Scientist: The target is a cupin domain-containing protein from Pseudomonadota, possibly just one domain of it: MKTAAAIAGCLFVASVQAQDMGMVRKLQENKFDAVPGMPGCIGAAVQSGDPAKGPSVILFKGKAGCVVPWHWHTPTEQVMLVSGSAKFEMKGRKGSSTVGPGGYAMMPSKHVHQFRCVSACSGFVSADAAFDIHYVDAAGKEIPPDAALAKKK

The starting nanobody, numbered sequentially along its chain, is: QVQLVESGGGLVQAGGSLRLSCAASGRTISGYLVAWFRQAPGKEREFVAAVSGSGSTYYADSVKGRFTISRDNAKNTVFLQMNSLKPEDTAVYYCAASTAGGFPFSPDIYPYWGQGTQVTVSS

Here is the predicted structure of the unmutated complex.
Amino acid sequence: MKTAAAIAGCLFVASVQAQDMGMVRKLQENKFDAVPGMPGCIGAAVQSGDPAKGPSVILFKGKAGCVVPWHWHTPTEQVMLVSGSAKFEMKGRKGSSTVGPGGYAMMPSKHVHQFRCVSACSGFVSADAAFDIHYVDAAGKEIPPDAALAKKK
Amino acid sequence: QVQLVESGGGLVQAGGSLRLSCAASGRTISGYLVAWFRQAPGKEREFVAAVSGSGSTYYADSVKGRFTISRDNAKNTVFLQMNSLKPEDTAVYYCAASTAGGFPFSPDIYPYWGQGTQVTVSS
């Protein structure tokens, strides 16, 4: 359902109904909301798509020291860091990688990883399907967000 | 392994109130994200309200200020208090629960669903 909003206003211009003119948004125009199951130190603002239903791009911001503990997502996730520095740990890879602005990370579908804002950080996240988050314990067993986030504050 | 059973539905006149209950069995749901969805005939299932394990609440704009979601972990039960009911609130109401996080209005994050309870609001 993409384009019902202009029906009454477009009676004289039948051929331009629902024309997509694109979108430009300044950082200050974003409204950041908490996401349930995410740490309170992360805020998100949707840029395109509907993360509840399918592919999307969101802008996140995180406070310094903010940790999203070990978890996976159904979608493949791409993160493009814009400000600050962030640390990524990927299950099956030794060590961690810290990136600054311009840094890029790709987490395949269901691949377990941990994310941290080392300093206050922000970036874009592109997901190729509806967003979810599944936290895991040390044995890889899924645990509720409250259990995962209580350990990490 | 989690079973959810809704109750408290029925017929009520516009302006009235109902309290729905979602009783869980099989496992405690005290840490789960629990939500209410509703579906009117011929329409898509839509989000109503959710409560996280930590007690954070989320509401659809259409019910904000009229409905209140709460949880009683001792009873392993989640409630939906529905006040100032309108004919537009007529629907089958479903309880859903999940250990996942994400957008509470997305039905895809909920693996566990109840069978539903009918709410009918007459004018």

None of these binders has been made or tested, so all structures and binding effects are predictions.

The first candidate is A100T, in the binder's CDR3, where Ala100 rests against the target's His134. What happens?

Colleague: The predicted effect is strongly negative, and the starting design stays. No reliable bound arrangement emerges, so the new contacts are unknown. Threonine's branched side chain may be too bulky for the space beside His134.

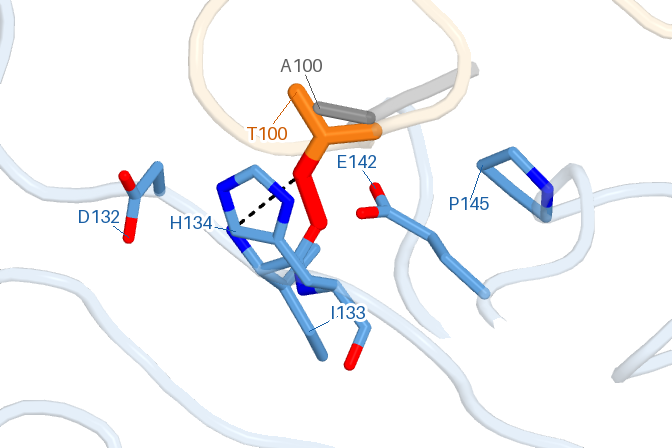
A100T near target Asp132, Ile133, His134 and Glu142, with the old side chain gray, the new one orange and target residues blue. Each close-up shows one of several predicted models, with close polar atoms joined by dashes; only those that persist from model to model count as bonds in the text.

Scientist: What about T99L with P104R, both in CDR3? Thr99 hydrogen-bonds to the target's Glu142 and lies against its Pro144, while Pro104 touches its Pro36.

Colleague: The pair is predicted to diminish binding and is dropped. Again the docking is uncertain. Leucine cannot make threonine's hydrogen bond, and arginine lacks proline's rigidity, so either could be responsible.

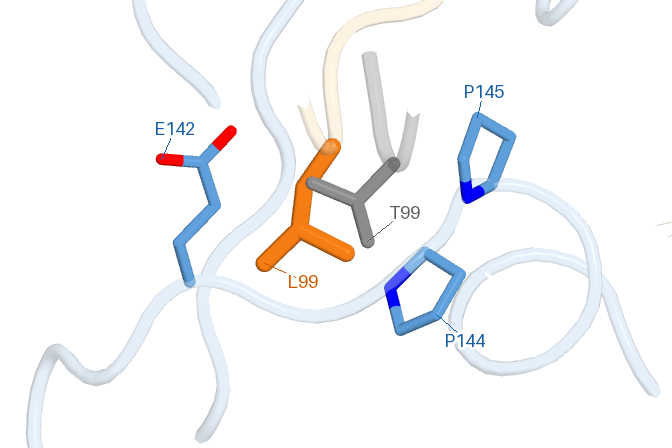
T99L beside target Glu142, Pro144 and Pro145.

Scientist: Next come D108K and I109L, further along CDR3. Asp108 only grazes the target's Ala52 and Ala130, and Ile109 its Phe131 and Asp132.

Colleague: Together they are predicted to boost binding greatly, making this the best design so far. Leu109 settles against Asp132, while Lys108 just brushes the target's Lys53. Leucine's shape may fit better, or losing a negative charge near Asp132 may help, but the two effects cannot be separated.

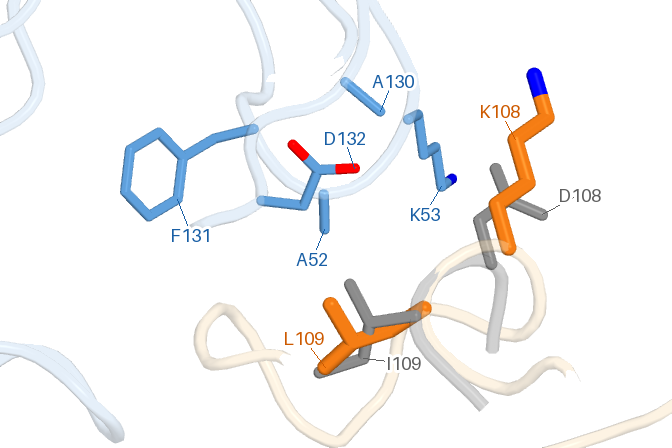
D108K and I109L with target Ala52, Lys53, Ala130, Phe131 and Asp132.

Scientist: On that design, how do G102D and F103I fare in CDR3? Gly102 makes a backbone-to-backbone hydrogen bond with the target's Pro36, and Phe103 sits against its Pro51, Ala52 and Phe131.

Colleague: They have a large negative predicted effect, and neither is kept. With no dependable model of the complex, I can only infer that aspartate brings charge to a mostly nonpolar patch, or that isoleucine cannot replace the broad ring.

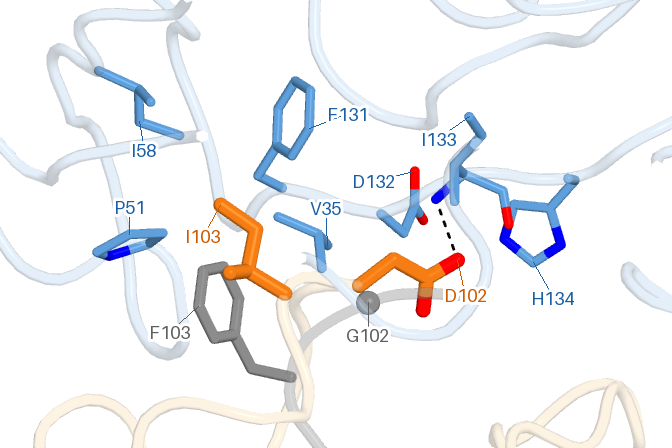
G102D and F103I among target Val35, Pro51, Phe131 and Asp132.

Scientist: And T99F with L109P? Thr99 hydrogen-bonds to the target's Glu142 and presses on both it and Pro144. Leu109 leans on the target's Asp132.

Colleague: This candidate is predicted to diminish binding sharply, so it is set aside. Its position on the target is unresolved. Phenylalanine may be too large here, or proline may distort CDR3 while removing the leucine contact.

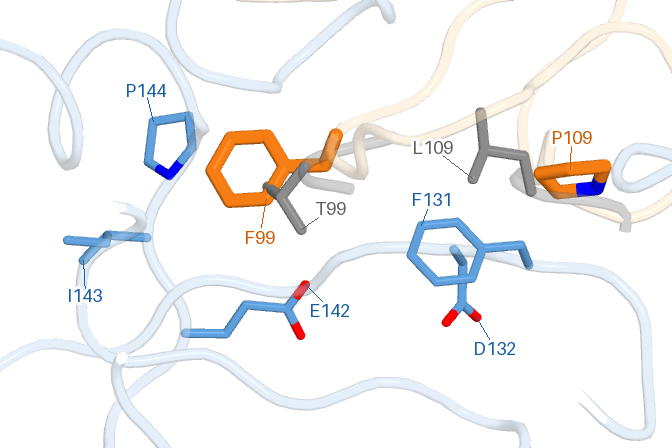
T99F and L109P with target Asp132, Glu142 and Pro144.

Scientist: What does F105Q do on its own? Phe105, in CDR3, touches the target's Ala52.

Colleague: Its predicted effect is positive, and Gln105 joins the best design so far. Glutamine still touches Ala52, so the contacts don't explain the gain. Perhaps a polar side chain suits a partly exposed spot better than a large hydrophobic ring does.

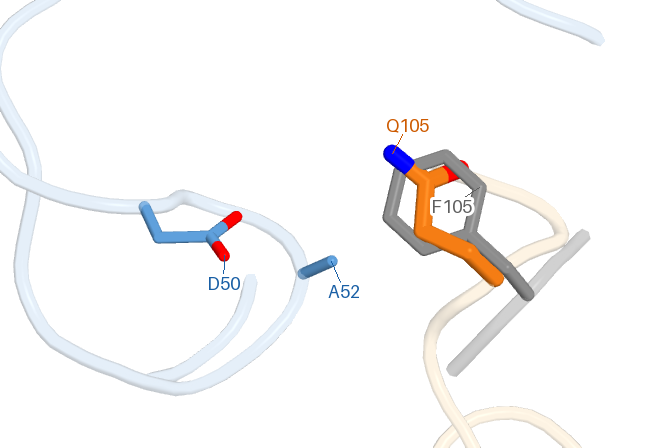
F105Q beside target Asp50 and Ala52.

Scientist: Now take G31Y in CDR1 with F103L. Gly31 skims the target's Pro144, Pro145 and Asp146. In the current model, Phe103 nestles among its Val35, Pro51, Ala52, Ile58 and Phe131.

Colleague: The predicted effect is negative, and we keep the previous design. Tyr31 gains a contact with Pro144, but Leu103 retains only Pro51 and Ala52. The smaller side chain probably underfills that hydrophobic site, though tyrosine may carry a cost too.

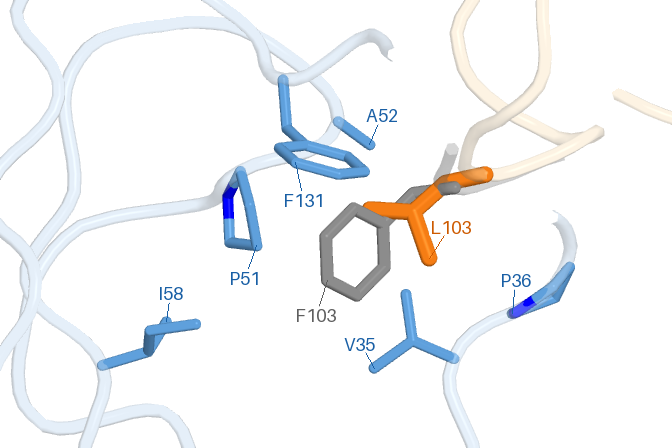
F103L among target Val35, Pro51, Ala52, Ile58 and Phe131.

Scientist: Suppose F103L comes with S106E instead. Phe103 has those same neighbors, and Ser106, also in CDR3, lies against the target's Ala52 and hydrogen-bonds to its backbone.

Colleague: That combination is predicted to diminish binding greatly and is not adopted. Leu103 again reaches only Pro51 and Ala52. Glu106 stays against Ala52 and forms a salt bridge with the target's Lys53, but lacks the backbone hydrogen bond. The charge pair apparently cannot repay those losses.

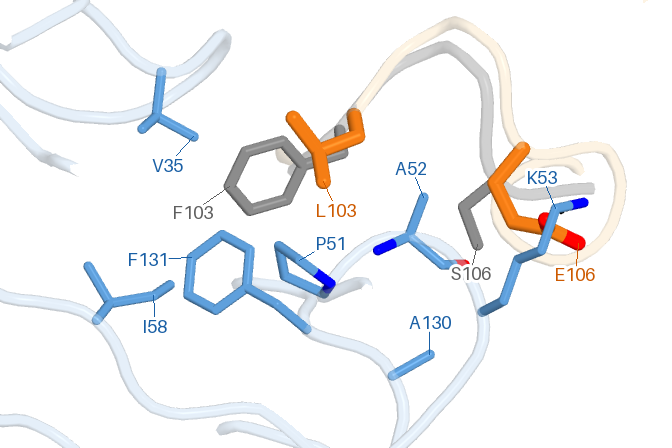
F103L and S106E with target Pro51, Ala52, Lys53 and Phe131.

Scientist: How about G53K in CDR2 with T99N? The binder's Gly53 lightly touches the target's Asp146, and Thr99 has its hydrogen bond to Glu142.

Colleague: The predicted effect is strongly negative, so both are discarded. The new lysine rests on Asp146 without a salt bridge, and Asn99 loses the hydrogen bond, only skirting the target from Glu142 to Pro145. Loose contact there may matter, as may replacing a flexible glycine.

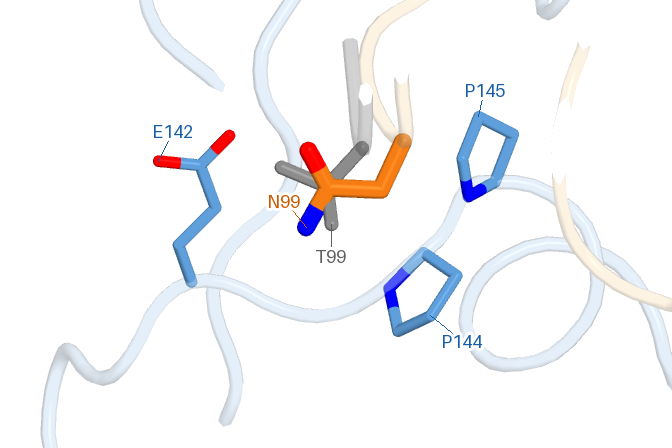
T99N beside target Glu142, Pro144 and Pro145.

Scientist: Then there is T99I with G102M. Thr99 hydrogen-bonds to the target's Glu142, and Gly102 to the backbone of its Pro36.

Colleague: These are predicted to boost binding, and both enter the best design so far. Ile99 trades the hydrogen bond for close contact with Glu142, Ile143 and Pro144. Met102 keeps the backbone bond and reaches the target's Val35, Met38, Phe131, Asp132 and Ile133. Elsewhere, Lys108 now meets the target's Ala130, while Phe103 leaves Val35. Methionine plausibly fills a largely nonpolar space that glycine leaves empty, but neither substitution appears alone.

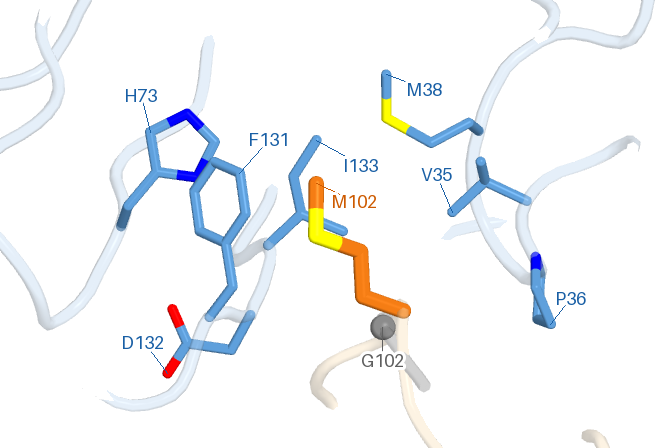
G102M among target Val35, Pro36, Met38, Phe131, Asp132 and Ile133.

Scientist: What of F103Y alone? Phe103 now contacts the target's Pro51, Ala52 and Phe131.

Colleague: The predicted effect is about neutral, so phenylalanine stays. Tyrosine keeps the same partners, although Lys108 slips off Ala130. The ring seems to do the work, and the hydroxyl adds no evident benefit.

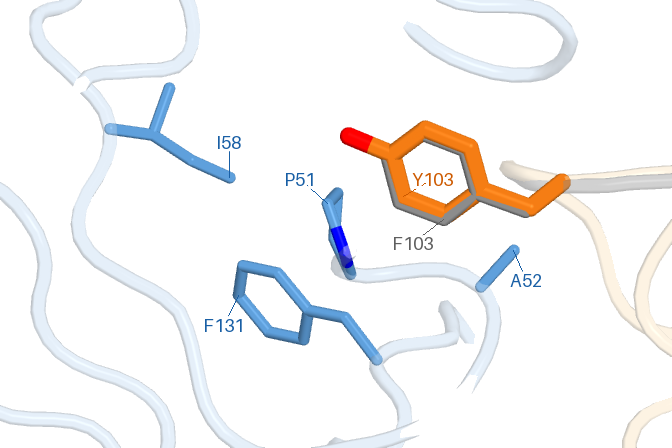
F103Y with target Pro51, Ala52, Ile58 and Phe131.

Scientist: Consider I29L with M102S. Ile29, in CDR1, has no consistent contact with the target. Met102 bonds to the Pro36 backbone and lies among Val35, Met38, Phe131, Asp132 and Ile133.

Colleague: A large negative effect is predicted, and the pair goes no further. Leu29 makes no lasting contact either. Ser102 keeps the Pro36 bond, touches Phe131 and Asp132, and adds a hydrogen bond to Phe131's backbone, but it cannot reach Val35, Met38 or Ile133. The binder's Lys108 and Leu109 also lose their hold on Ala130 and Asp132. This suggests that nonpolar bulk is worth more here than an extra hydrogen bond, though Leu29 could have an indirect effect.

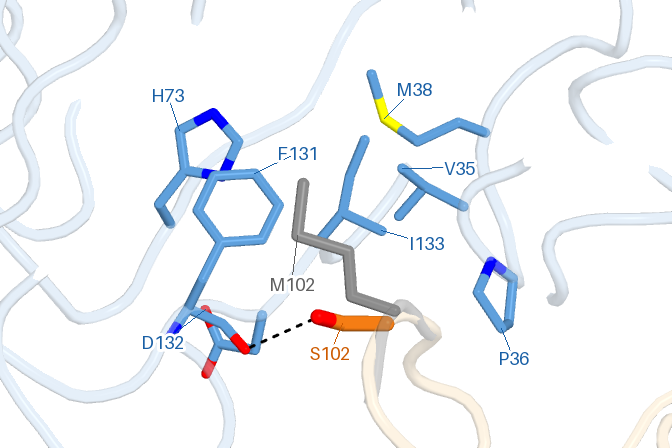
M102S among target Val35, Pro36, Met38, Phe131 and Ile133.

Scientist: What happens with S54K and F103L? Ser54, in CDR2, has a backbone hydrogen bond to the target's Asp146, and Phe103 rests on Pro51, Ala52 and Phe131.

Colleague: They are predicted to diminish binding severely and are left out. No trustworthy complex emerges. Every candidate with Leu103 has fared worse, which hints that the ring matters, but each carries another substitution. Here lysine might also disturb the contact with Asp146.

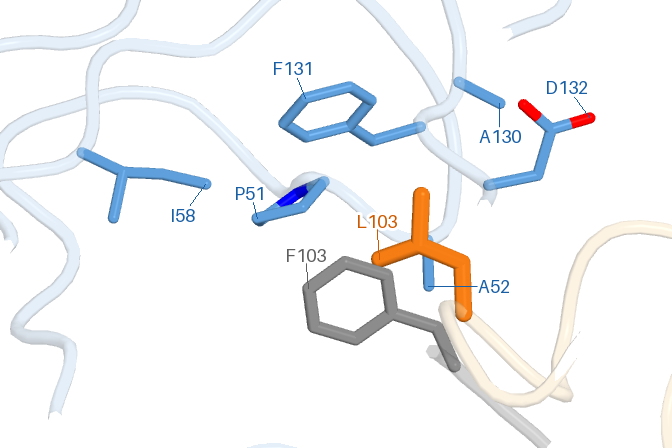
F103L near target Pro51, Ala52, Ile58 and Phe131.

Scientist: And G31T with Y58I? Gly31 grazes the target's Pro144, while Tyr58, in CDR2, lies against its Pro36.

Colleague: For this pair the predicted effect is strongly negative, so nothing carries forward. Thr31 makes firmer contact with Pro144, but Ile58 of the binder hardly reaches Pro36. Aromatic rings stack well on proline, so losing tyrosine is a plausible cause, although position 31 may also prefer glycine.

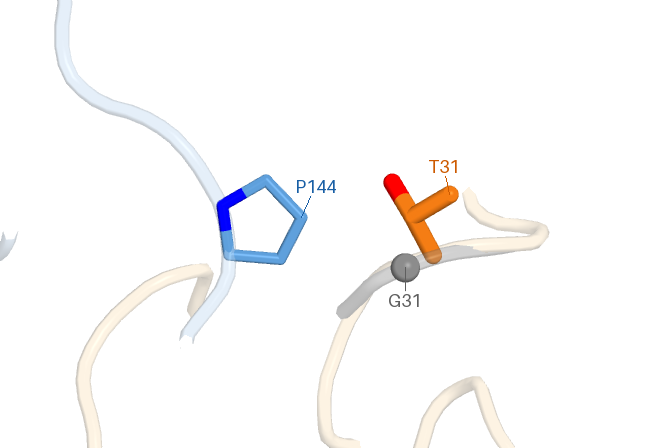
G31T beside target Pro144.

Scientist: What does S106K do by itself? Ser106 sits against the target's Ala52 and hydrogen-bonds to its backbone.

Colleague: It is predicted to diminish binding greatly, and serine stays. Lysine still touches Ala52, but loses the hydrogen bond and brings positive charge close to the target's Lys53. The binder's Gln105, Lys108 and Leu109 lose contacts too, suggesting that this stretch of CDR3 is displaced.

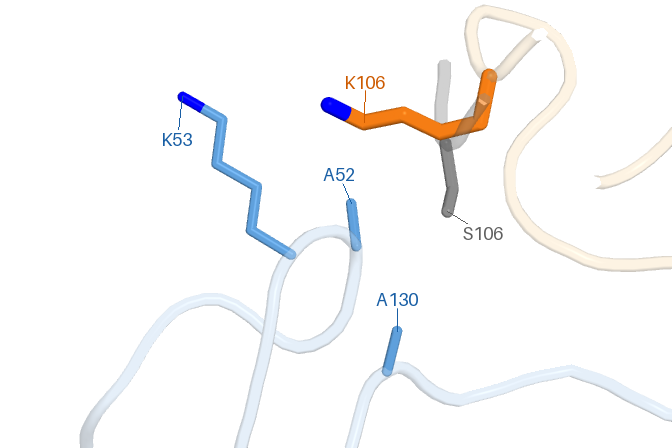
S106K with target Ala52, Lys53 and Ala130.

Scientist: And S106T, replacing that same serine at the target's Ala52?

Colleague: The predicted effect is strongly negative as well, so it is not kept. Threonine preserves the hydrogen bond but no longer sits snugly against Ala52. Met102 also loses the target's Val35, Pro104 its Pro36, and Lys108 its Ala130. The extra methyl group probably shifts the loop. Together with the glutamate and lysine results, this suggests that both serine's hydroxyl and its small size matter.

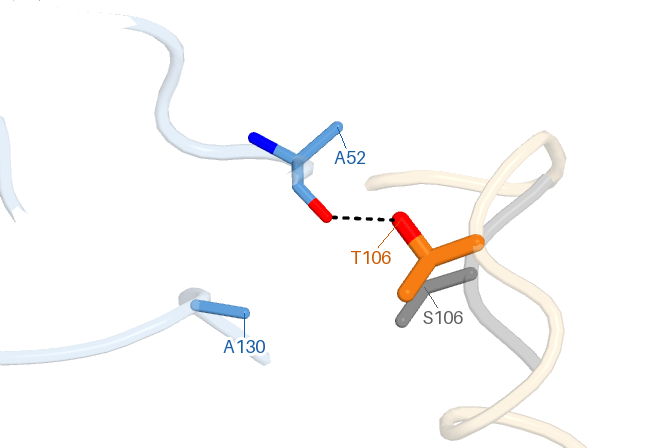
S106T beside target Ala52 and Ala130.

Scientist: Which design is best overall?

Colleague: The one carrying T99I, G102M, F105Q, D108K and I109L. It is predicted to bind far better than the starting design, with a confidently modelled interface. Its sequence is: QVQLVESGGGLVQAGGSLRLSCAASGRTISGYLVAWFRQAPGKEREFVAAVSGSGSTYYADSVKGRFTISRDNAKNTVFLQMNSLKPEDTAVYYCAASIAGMFPQSPKLYPYWGQGTQVTVSS

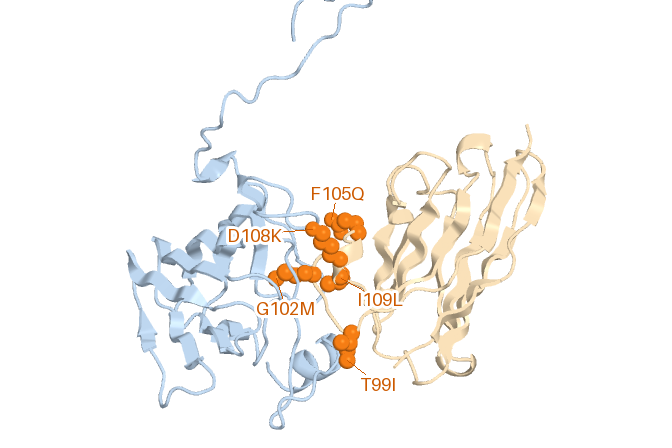
The final complex, with the target pale blue, the binder pale orange and side chains that differ from the start as orange spheres.

Scientist: So what does this target want from a binder?

Colleague: The predictions favor a close-fitting CDR3, with Gly101 and Met102 bonded backbone to backbone with the target's Ile133 and Pro36. They favor a long nonpolar side chain at binder position 102, reaching Val35, Met38 and Ile133, and an aromatic ring at 103 against Pro51, Ala52 and Phe131. Positions 100 and 106 do best staying small, with alanine at the target's His134 and serine at its Ala52, where glutamine also suits position 105.

Ile99 along the target's Glu142 to Pro144, Leu109 on its Asp132, and Lys108, which in the final model touches Ala130 and hydrogen-bonds to the Lys53 backbone, are favored too, though each arrives with another substitution. The best design also retains Pro104 and Tyr58 against the target's Pro36, and Ser54 at its Asp146.

The predictions argue against enlarging positions 100 or 106, placing positive charge at 106 beside the target's Lys53, or giving up close nonpolar contact at 102 and 103 for a new hydrogen bond or salt bridge.